# Editing a nanobody against BolA

The target is the bacterial cell division protein BolA, and the binder is a nanobody, a single antibody domain.

Target sequence: MNPAADNPRMARIQAMLTQALAPTRLELVDDSHRHAGHAGARQGGHFTLRIAAPGFAGKRPLECHRMIYAALGELMQTDIHALSIDLLPDAAVDLE

Starting nanobody: QLQLVESGGGLVQAGGSLRLSCTASGFTFLMGWFRQGPGKEREFVASILWDGDNTYYADSVKGRFTISRDNAKNTLYLQMNSLKSEDTAVYYCAAYSGDRYTFSRDADGYDYWGKGTRVTVSS

Folding the sequences together gives this model.
Amino acid sequence: MNPAADNPRMARIQAMLTQALAPTRLELVDDSHRHAGHAGARQGGHFTLRIAAPGFAGKRPLECHRMIYAALGELMQTDIHALSIDLLPDAAVDLE
Amino acid sequence: QLQLVESGGGLVQAGGSLRLSCTASGFTFLMGWFRQGPGKEREFVASILWDGDNTYYADSVKGRFTISRDNAKNTLYLQMNSLKSEDTAVYYCAAYSGDRYTFSRDADGYDYWGKGTRVTVSS
């Protein structure tokens, strides 16, 4: 991944999400430059994550987010200062 | 419109304890505490996700403060132990209740704020 190759925090985040969730779609953007000068910028980065994974099928959004935060684990304490998450559509199943 | 009402502030001796509460008028995904001391900028204190298990703290309060929430009552708490004079501040409850499921330690990640409750720690 081009962004992850230049950013060790992004590489760690992508590796953990891939290992735990096997995502079919994964888009990660480092937004930290928009927050330069905040006291928290040194403690971790600001990221936007858009993700789809097989384990999300049939689950409510809060449950999917629980799986994502569990996968990130200690990275939420060390590498991630702010995180915005968009669950990407599940094209595999239309439920009525 | 989400409303947040803090309570529990007051005067306390150094080394003492105080518990802050914040009642929200509805469900919130992310809640947190911020504080602003005299002559200082507002700073992050602690935050908690909807599930009550994911908590995050500023380094200056780790081990002394505990954030928790009771979703049945839509209430956020901050248990403050081993208080120091540098903890003197107005404490603000903050929440994010938008459609995006976000986490932040920065004030700009929260879109609703209480009026604050004052905590004074005397030496």

The site on BolA has a helical side (Pro61, Leu62, His65, Arg66, Tyr69, Met76, Gln77) and a strand side (His46 and Ala82 through Asp86), with loops contributing His35, His38, Gln43, Ile80 and His81. Numbering runs sequentially along each chain, not by an antibody scheme.

Every structure and every effect on binding described here is computed, not measured. Each step edits the template, meaning the best design so far, and is judged against it.

1. What comes of T28S, at a binder threonine with no lasting hold on the target? Prediction: The edit is tolerated, scoring about the same, and the template stays. Ser28 makes no steady contact either, so the missing methyl group seems to matter little here.

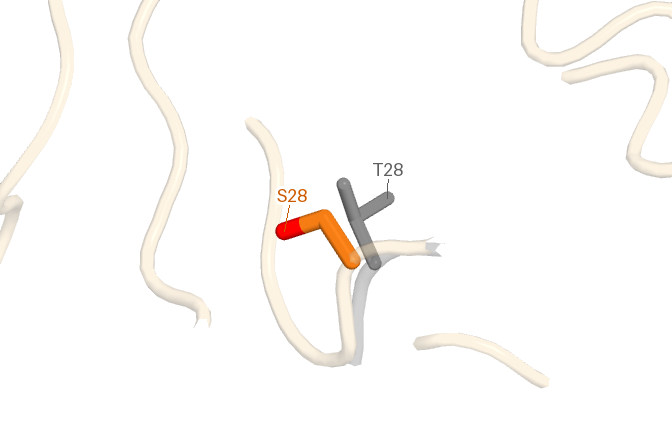
T28S, with the old side chain gray and the new one orange; target residues, blue in close-ups, are too distant to appear. In every panel, a dashed line is a polar contact in that particular model; the discussion ignores those that don't recur across predictions.

2. The binder's Phe103 rests against target Tyr69, Met76, His81 and Ala82, and shares a backbone hydrogen bond with Leu83. How does F103I fare? Prediction: It underperforms in silico. The variant cannot be placed reliably on the target, but a smaller, branched side chain plausibly fills the ring's space poorly.

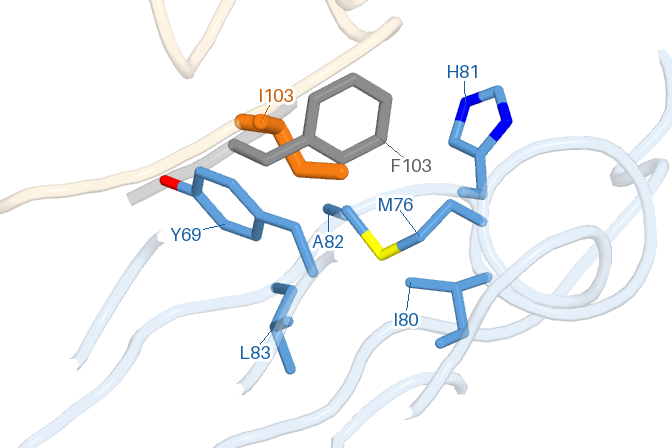
F103I among target Tyr69, Met76, His81, Ala82 and Leu83.

3. What does L49I do, where the binder's leucine touches target Tyr69? Prediction: It is inferior by the score. Ile49 still meets Tyr69, and binder Arg105 gains hydrogen bonds to the target backbone at Gln77 and Ile80, but binder Trp50 loses its packing against His65 and Tyr69. Branching nearer the backbone may unsettle the neighboring tryptophan.

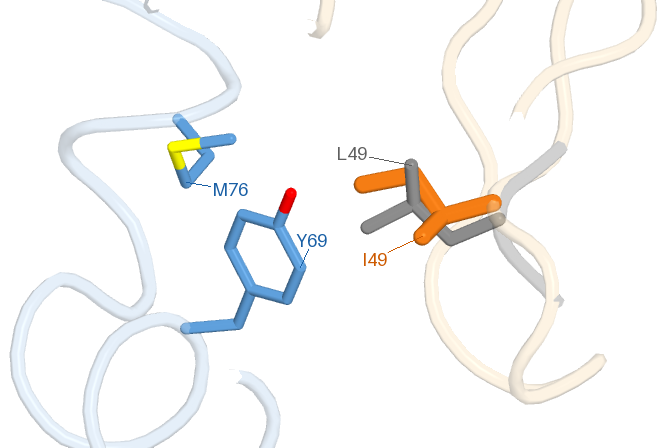
L49I beside target Tyr69 and Met76.

4. Binder Ser104 only grazes target His81 and Ala82. What follows from S104I? Prediction: The edit is severely damaging. No dependable pose emerges to explain why, though there may be too little room for a bulky hydrophobic side chain.

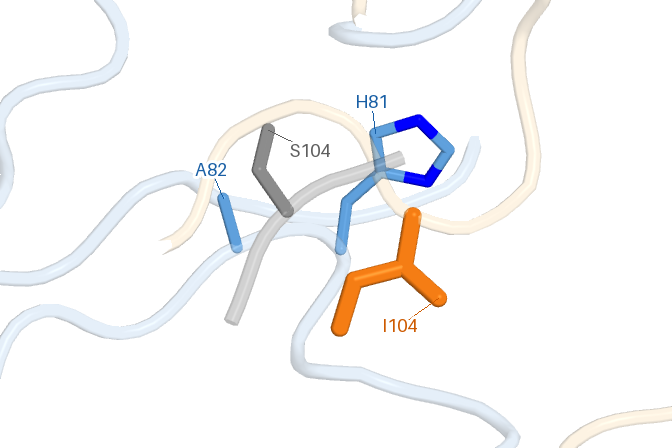
S104I with target His81 and Ala82.

5. How does F103L compare, replacing the binder ring that lies against target Tyr69, Met76, His81 and Ala82? Prediction: It underperforms the template, and its placement is uncertain. Leucine and isoleucine both fall short, which suggests that hydrophobicity alone cannot stand in for a broad, flat ring.

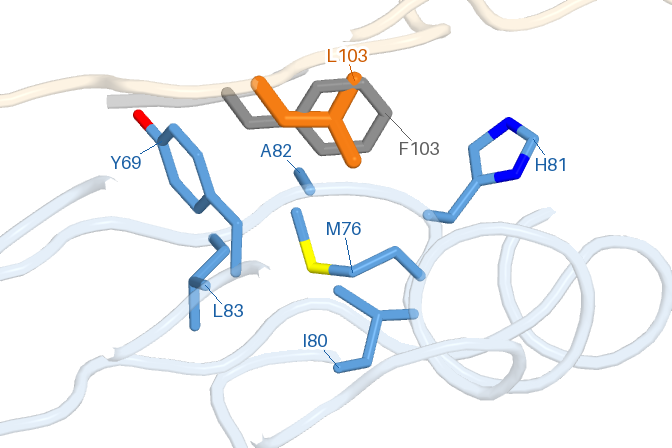
F103L surrounded by target Tyr69, Met76 and Ile80 through Leu83.

6. What happens when F103G removes that same binder side chain from between target Tyr69, Met76, His81 and Ala82? Prediction: The complex is strongly destabilized in silico, with no trustworthy pose. Glycine offers nothing to pack and loosens the backbone, which probably explains a larger loss than with either aliphatic residue.

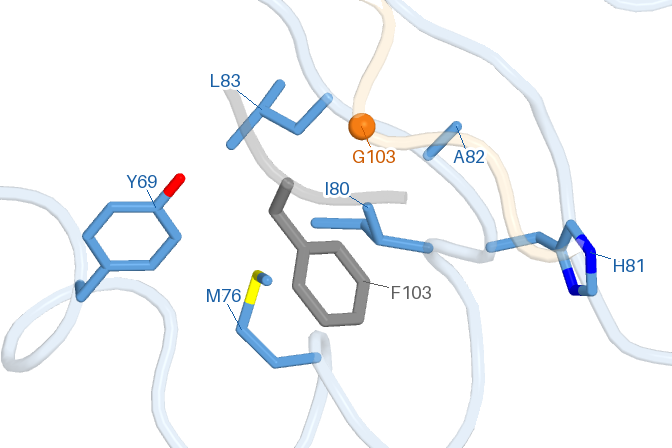
F103G laid onto the template's pose, near target Tyr69, Met76, His81 and Ala82.

7. Binder Phe29 leans on target Leu62. What is the effect of F29P? Prediction: It is tolerated, with no real change in rank, and is not kept. Pro29 has no steady contact, and binder Phe103 loses Ala82. New hydrogen bonds, from the binder's Tyr101 backbone to target Tyr69 and from its Arg105 to the target's Ile80 backbone, may compensate.

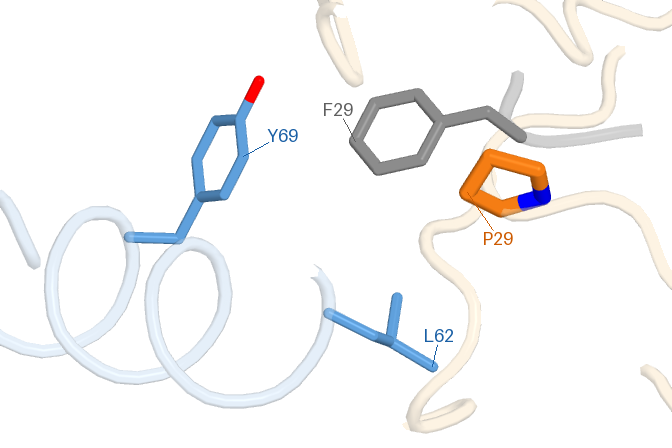
F29P with target Leu62 and Tyr69.

8. What about G52D, at a binder glycine with no consistent target contact? Prediction: It outperforms in silico and becomes the template. Asp52 makes no steady contact either, but the interface shifts. Binder Phe29 now reaches target Tyr69, and the backbones of binder Arg100 and Tyr101 hydrogen-bond to His65 and Tyr69, respectively. Meanwhile, binder Trp50 lets go of Leu62 and His65, and Phe103 of Ala82. Replacing a flexible glycine may help indirectly by settling its loop.

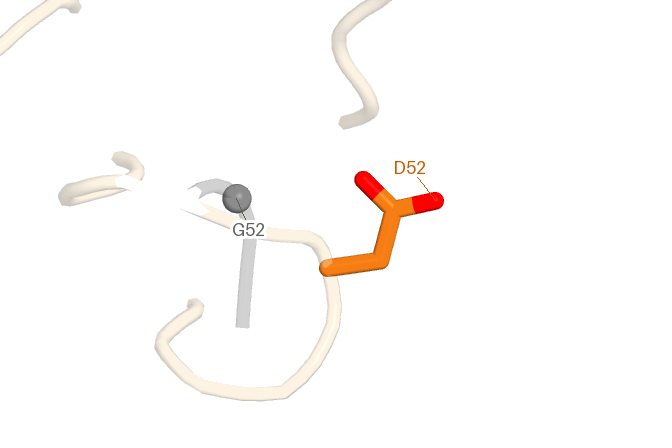
G52D, with no target residue near enough to draw.

9. Binder Phe103 now sits against target Tyr69, Met76 and His81, with its backbone bonded to Tyr69 and Leu83. Where does F103R land? Prediction: It is far inferior by the score. The model finds no convincing arrangement, and burying a charge in this largely nonpolar patch is likely costly.

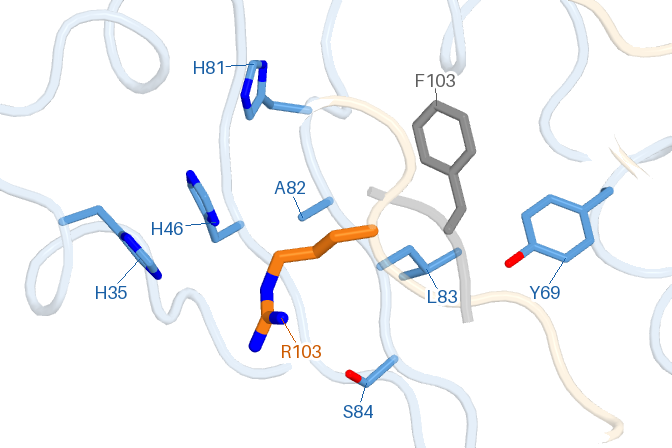
F103R overlaid on the template's pose, with target residues including His35, His46, Tyr69 and His81.

10. Binder Tyr101 covers target Pro61, Leu62 and His65, and its backbone bonds to Tyr69. What does Y101R bring? Prediction: The edit is highly damaging. Arg101 keeps His65 and makes a backbone bond with target Ile85, but leaves Pro61 and Leu62. Elsewhere in the binder, Trp50 regains Leu62, both Phe29 and Trp50 lose Tyr69, and Arg100 loses its bond to His65. A slender, charged chain seems a poor cover for this hydrophobic surface.

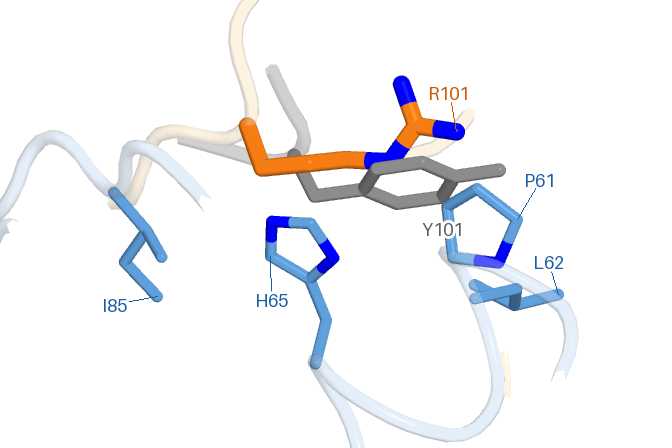
Y101R facing target Pro61, Leu62, His65 and Ile85.

11. Binder Thr28 still has no regular partner on the target. How does T28S do with Asp52 present? Prediction: It is advantageous, and the template becomes T28S/G52D. Ser28 gains no steady contact, so the contacts do not explain the result. Compared with step 1, it suggests that an edit's value can depend on the surrounding sequence.

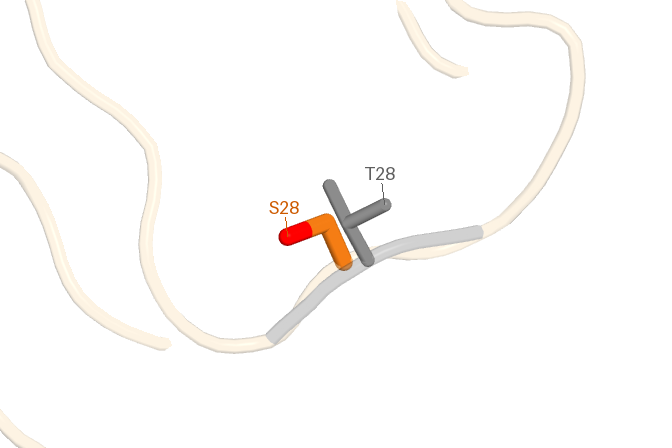
T28S, with no target residue within drawing range.

12. On this template, binder Tyr101 keeps its contacts with target Pro61, Leu62, His65 and Tyr69. What does Y101R do here? Prediction: It again underperforms by a wide margin. Arg101 touches only His65, and the backbone of binder Phe103 loses its bond to Tyr69. Both arginine variants give up Pro61 and Leu62, pointing to that packing as a likely cause.

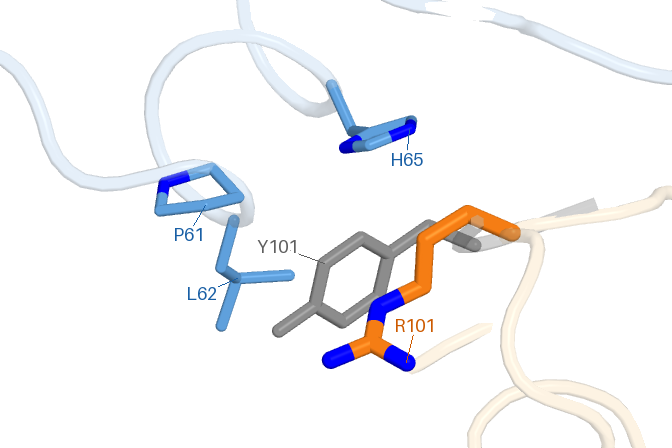
Y101R alongside target Pro61, Leu62 and His65.

13. What is the result of S104F, at the binder serine that brushes target His81 and Ala82? Prediction: It greatly destabilizes the modelled complex, leaving no reliable pose. As with isoleucine, the loop may lack room for the larger residue, or it may miss serine's hydroxyl.

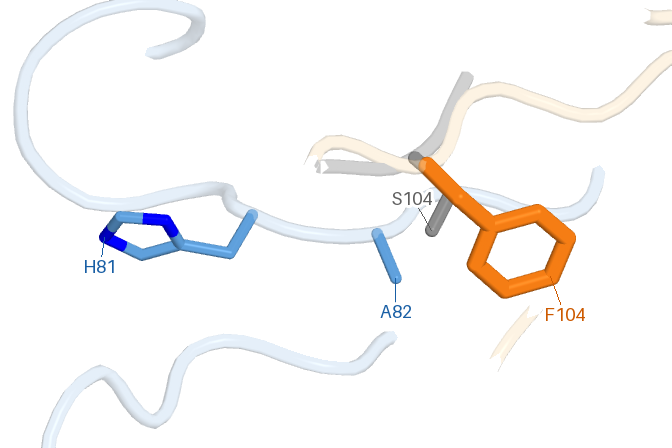
S104F next to target His81 and Ala82.

14. How does Y101L rank, replacing the binder ring that spans target Pro61, Leu62 and His65? Prediction: It is markedly inferior by the score. Leu101 retains His65 and forms a backbone bond with target Ile85, but loses Pro61, Leu62 and the bond to Tyr69. Since uncharged leucine suffers much as arginine does, the missing ring is the likelier problem than charge.

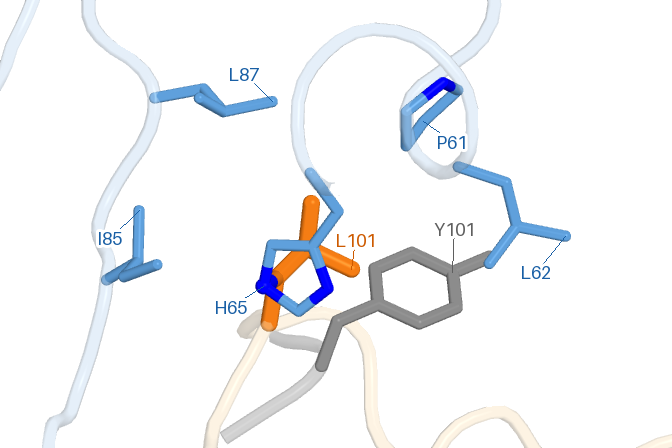
Y101L with target Pro61, Leu62, His65, Ile85 and Leu87.

15. Binder Thr102 lies against target Ser84. What does T102N change? Prediction: The variant is superior by the score and is carried forward. Asn102 keeps the Ser84 contact and adds a hydrogen bond to the backbone of target Ile85. Its amide reaches farther than threonine's hydroxyl, which probably suits the polar backbone of this strand.

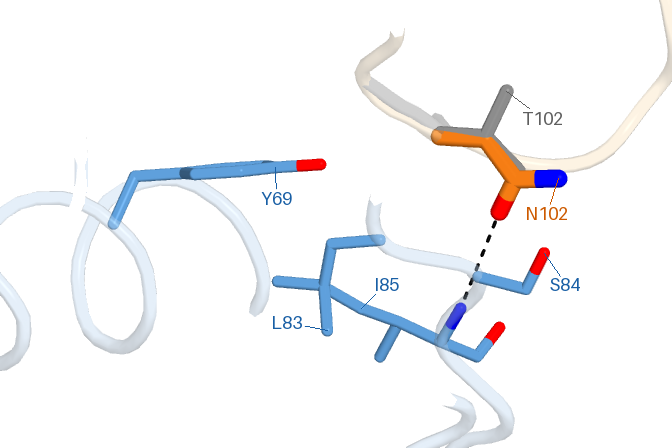
T102N near target Tyr69, Leu83, Ser84 and Ile85.

16. Binder Phe29 now touches both Leu62 and Tyr69 on the target. How does F29L turn out? Prediction: It is strongly damaging. Leu29 holds only Leu62, which binder Trp50 also picks up, and the backbones of binder Tyr101 and Phe103 lose their bonds to Tyr69. Proline was tolerated before Phe29 reached Tyr69, so the ring may matter only once it supports this network.

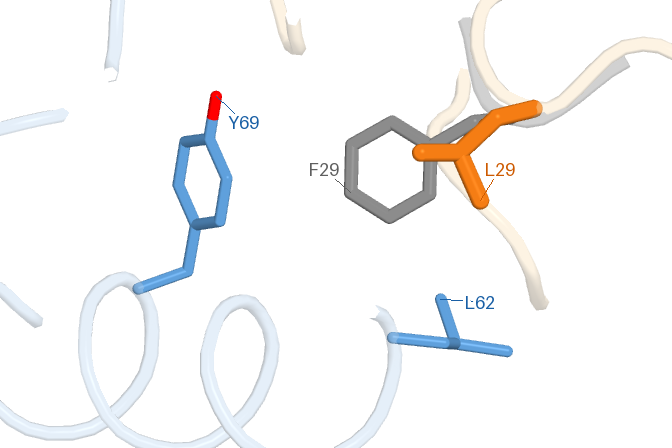
F29L opposite target Leu62 and Tyr69.

The best design overall is T28S/G52D/T102N. It far outperforms the starting nanobody in silico, and its interface is predicted with confidence.

Final sequence: QLQLVESGGGLVQAGGSLRLSCTASGFSFLMGWFRQGPGKEREFVASILWDDDNTYYADSVKGRFTISRDNAKNTLYLQMNSLKSEDTAVYYCAAYSGDRYNFSRDADGYDYWGKGTRVTVSS

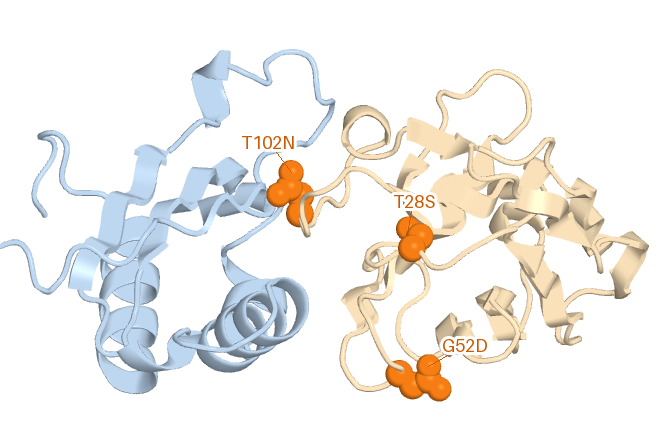
The whole final complex, with BolA pale blue, the nanobody pale orange and the T28S/G52D/T102N side chains as orange spheres.

So what does BolA want from a binder? The predictions favor an interface carried by nanobody residues 100 to 106, anchored by two aromatic rings: Tyr101 over target Pro61, Leu62 and His65, and Phe103 against Tyr69, Met76 and His81. Around these they favor Asn102, bonding to the target's Ile85 backbone, and a small serine at 104. Binder Arg100 forms a salt bridge with target Asp86, Arg105 bonds to the backbone at Met76, Gln77 and His81, and Asp106 bonds to His46 and His81, though no step tests these three.

On the helical side, the favored design surrounds target Tyr69 with binder Phe29, Leu49 and Trp50, while binder Thr55 and Tyr56 meet Gln77. Asp52, and Ser28 in its company, appear to help the nanobody without steady target contacts. The predictions argue against aliphatic residues or arginine at binder positions 101 and 103, glycine at 103, bulky hydrophobic residues at 104, isoleucine at 49, and leucine at 29 once that ring engages Tyr69.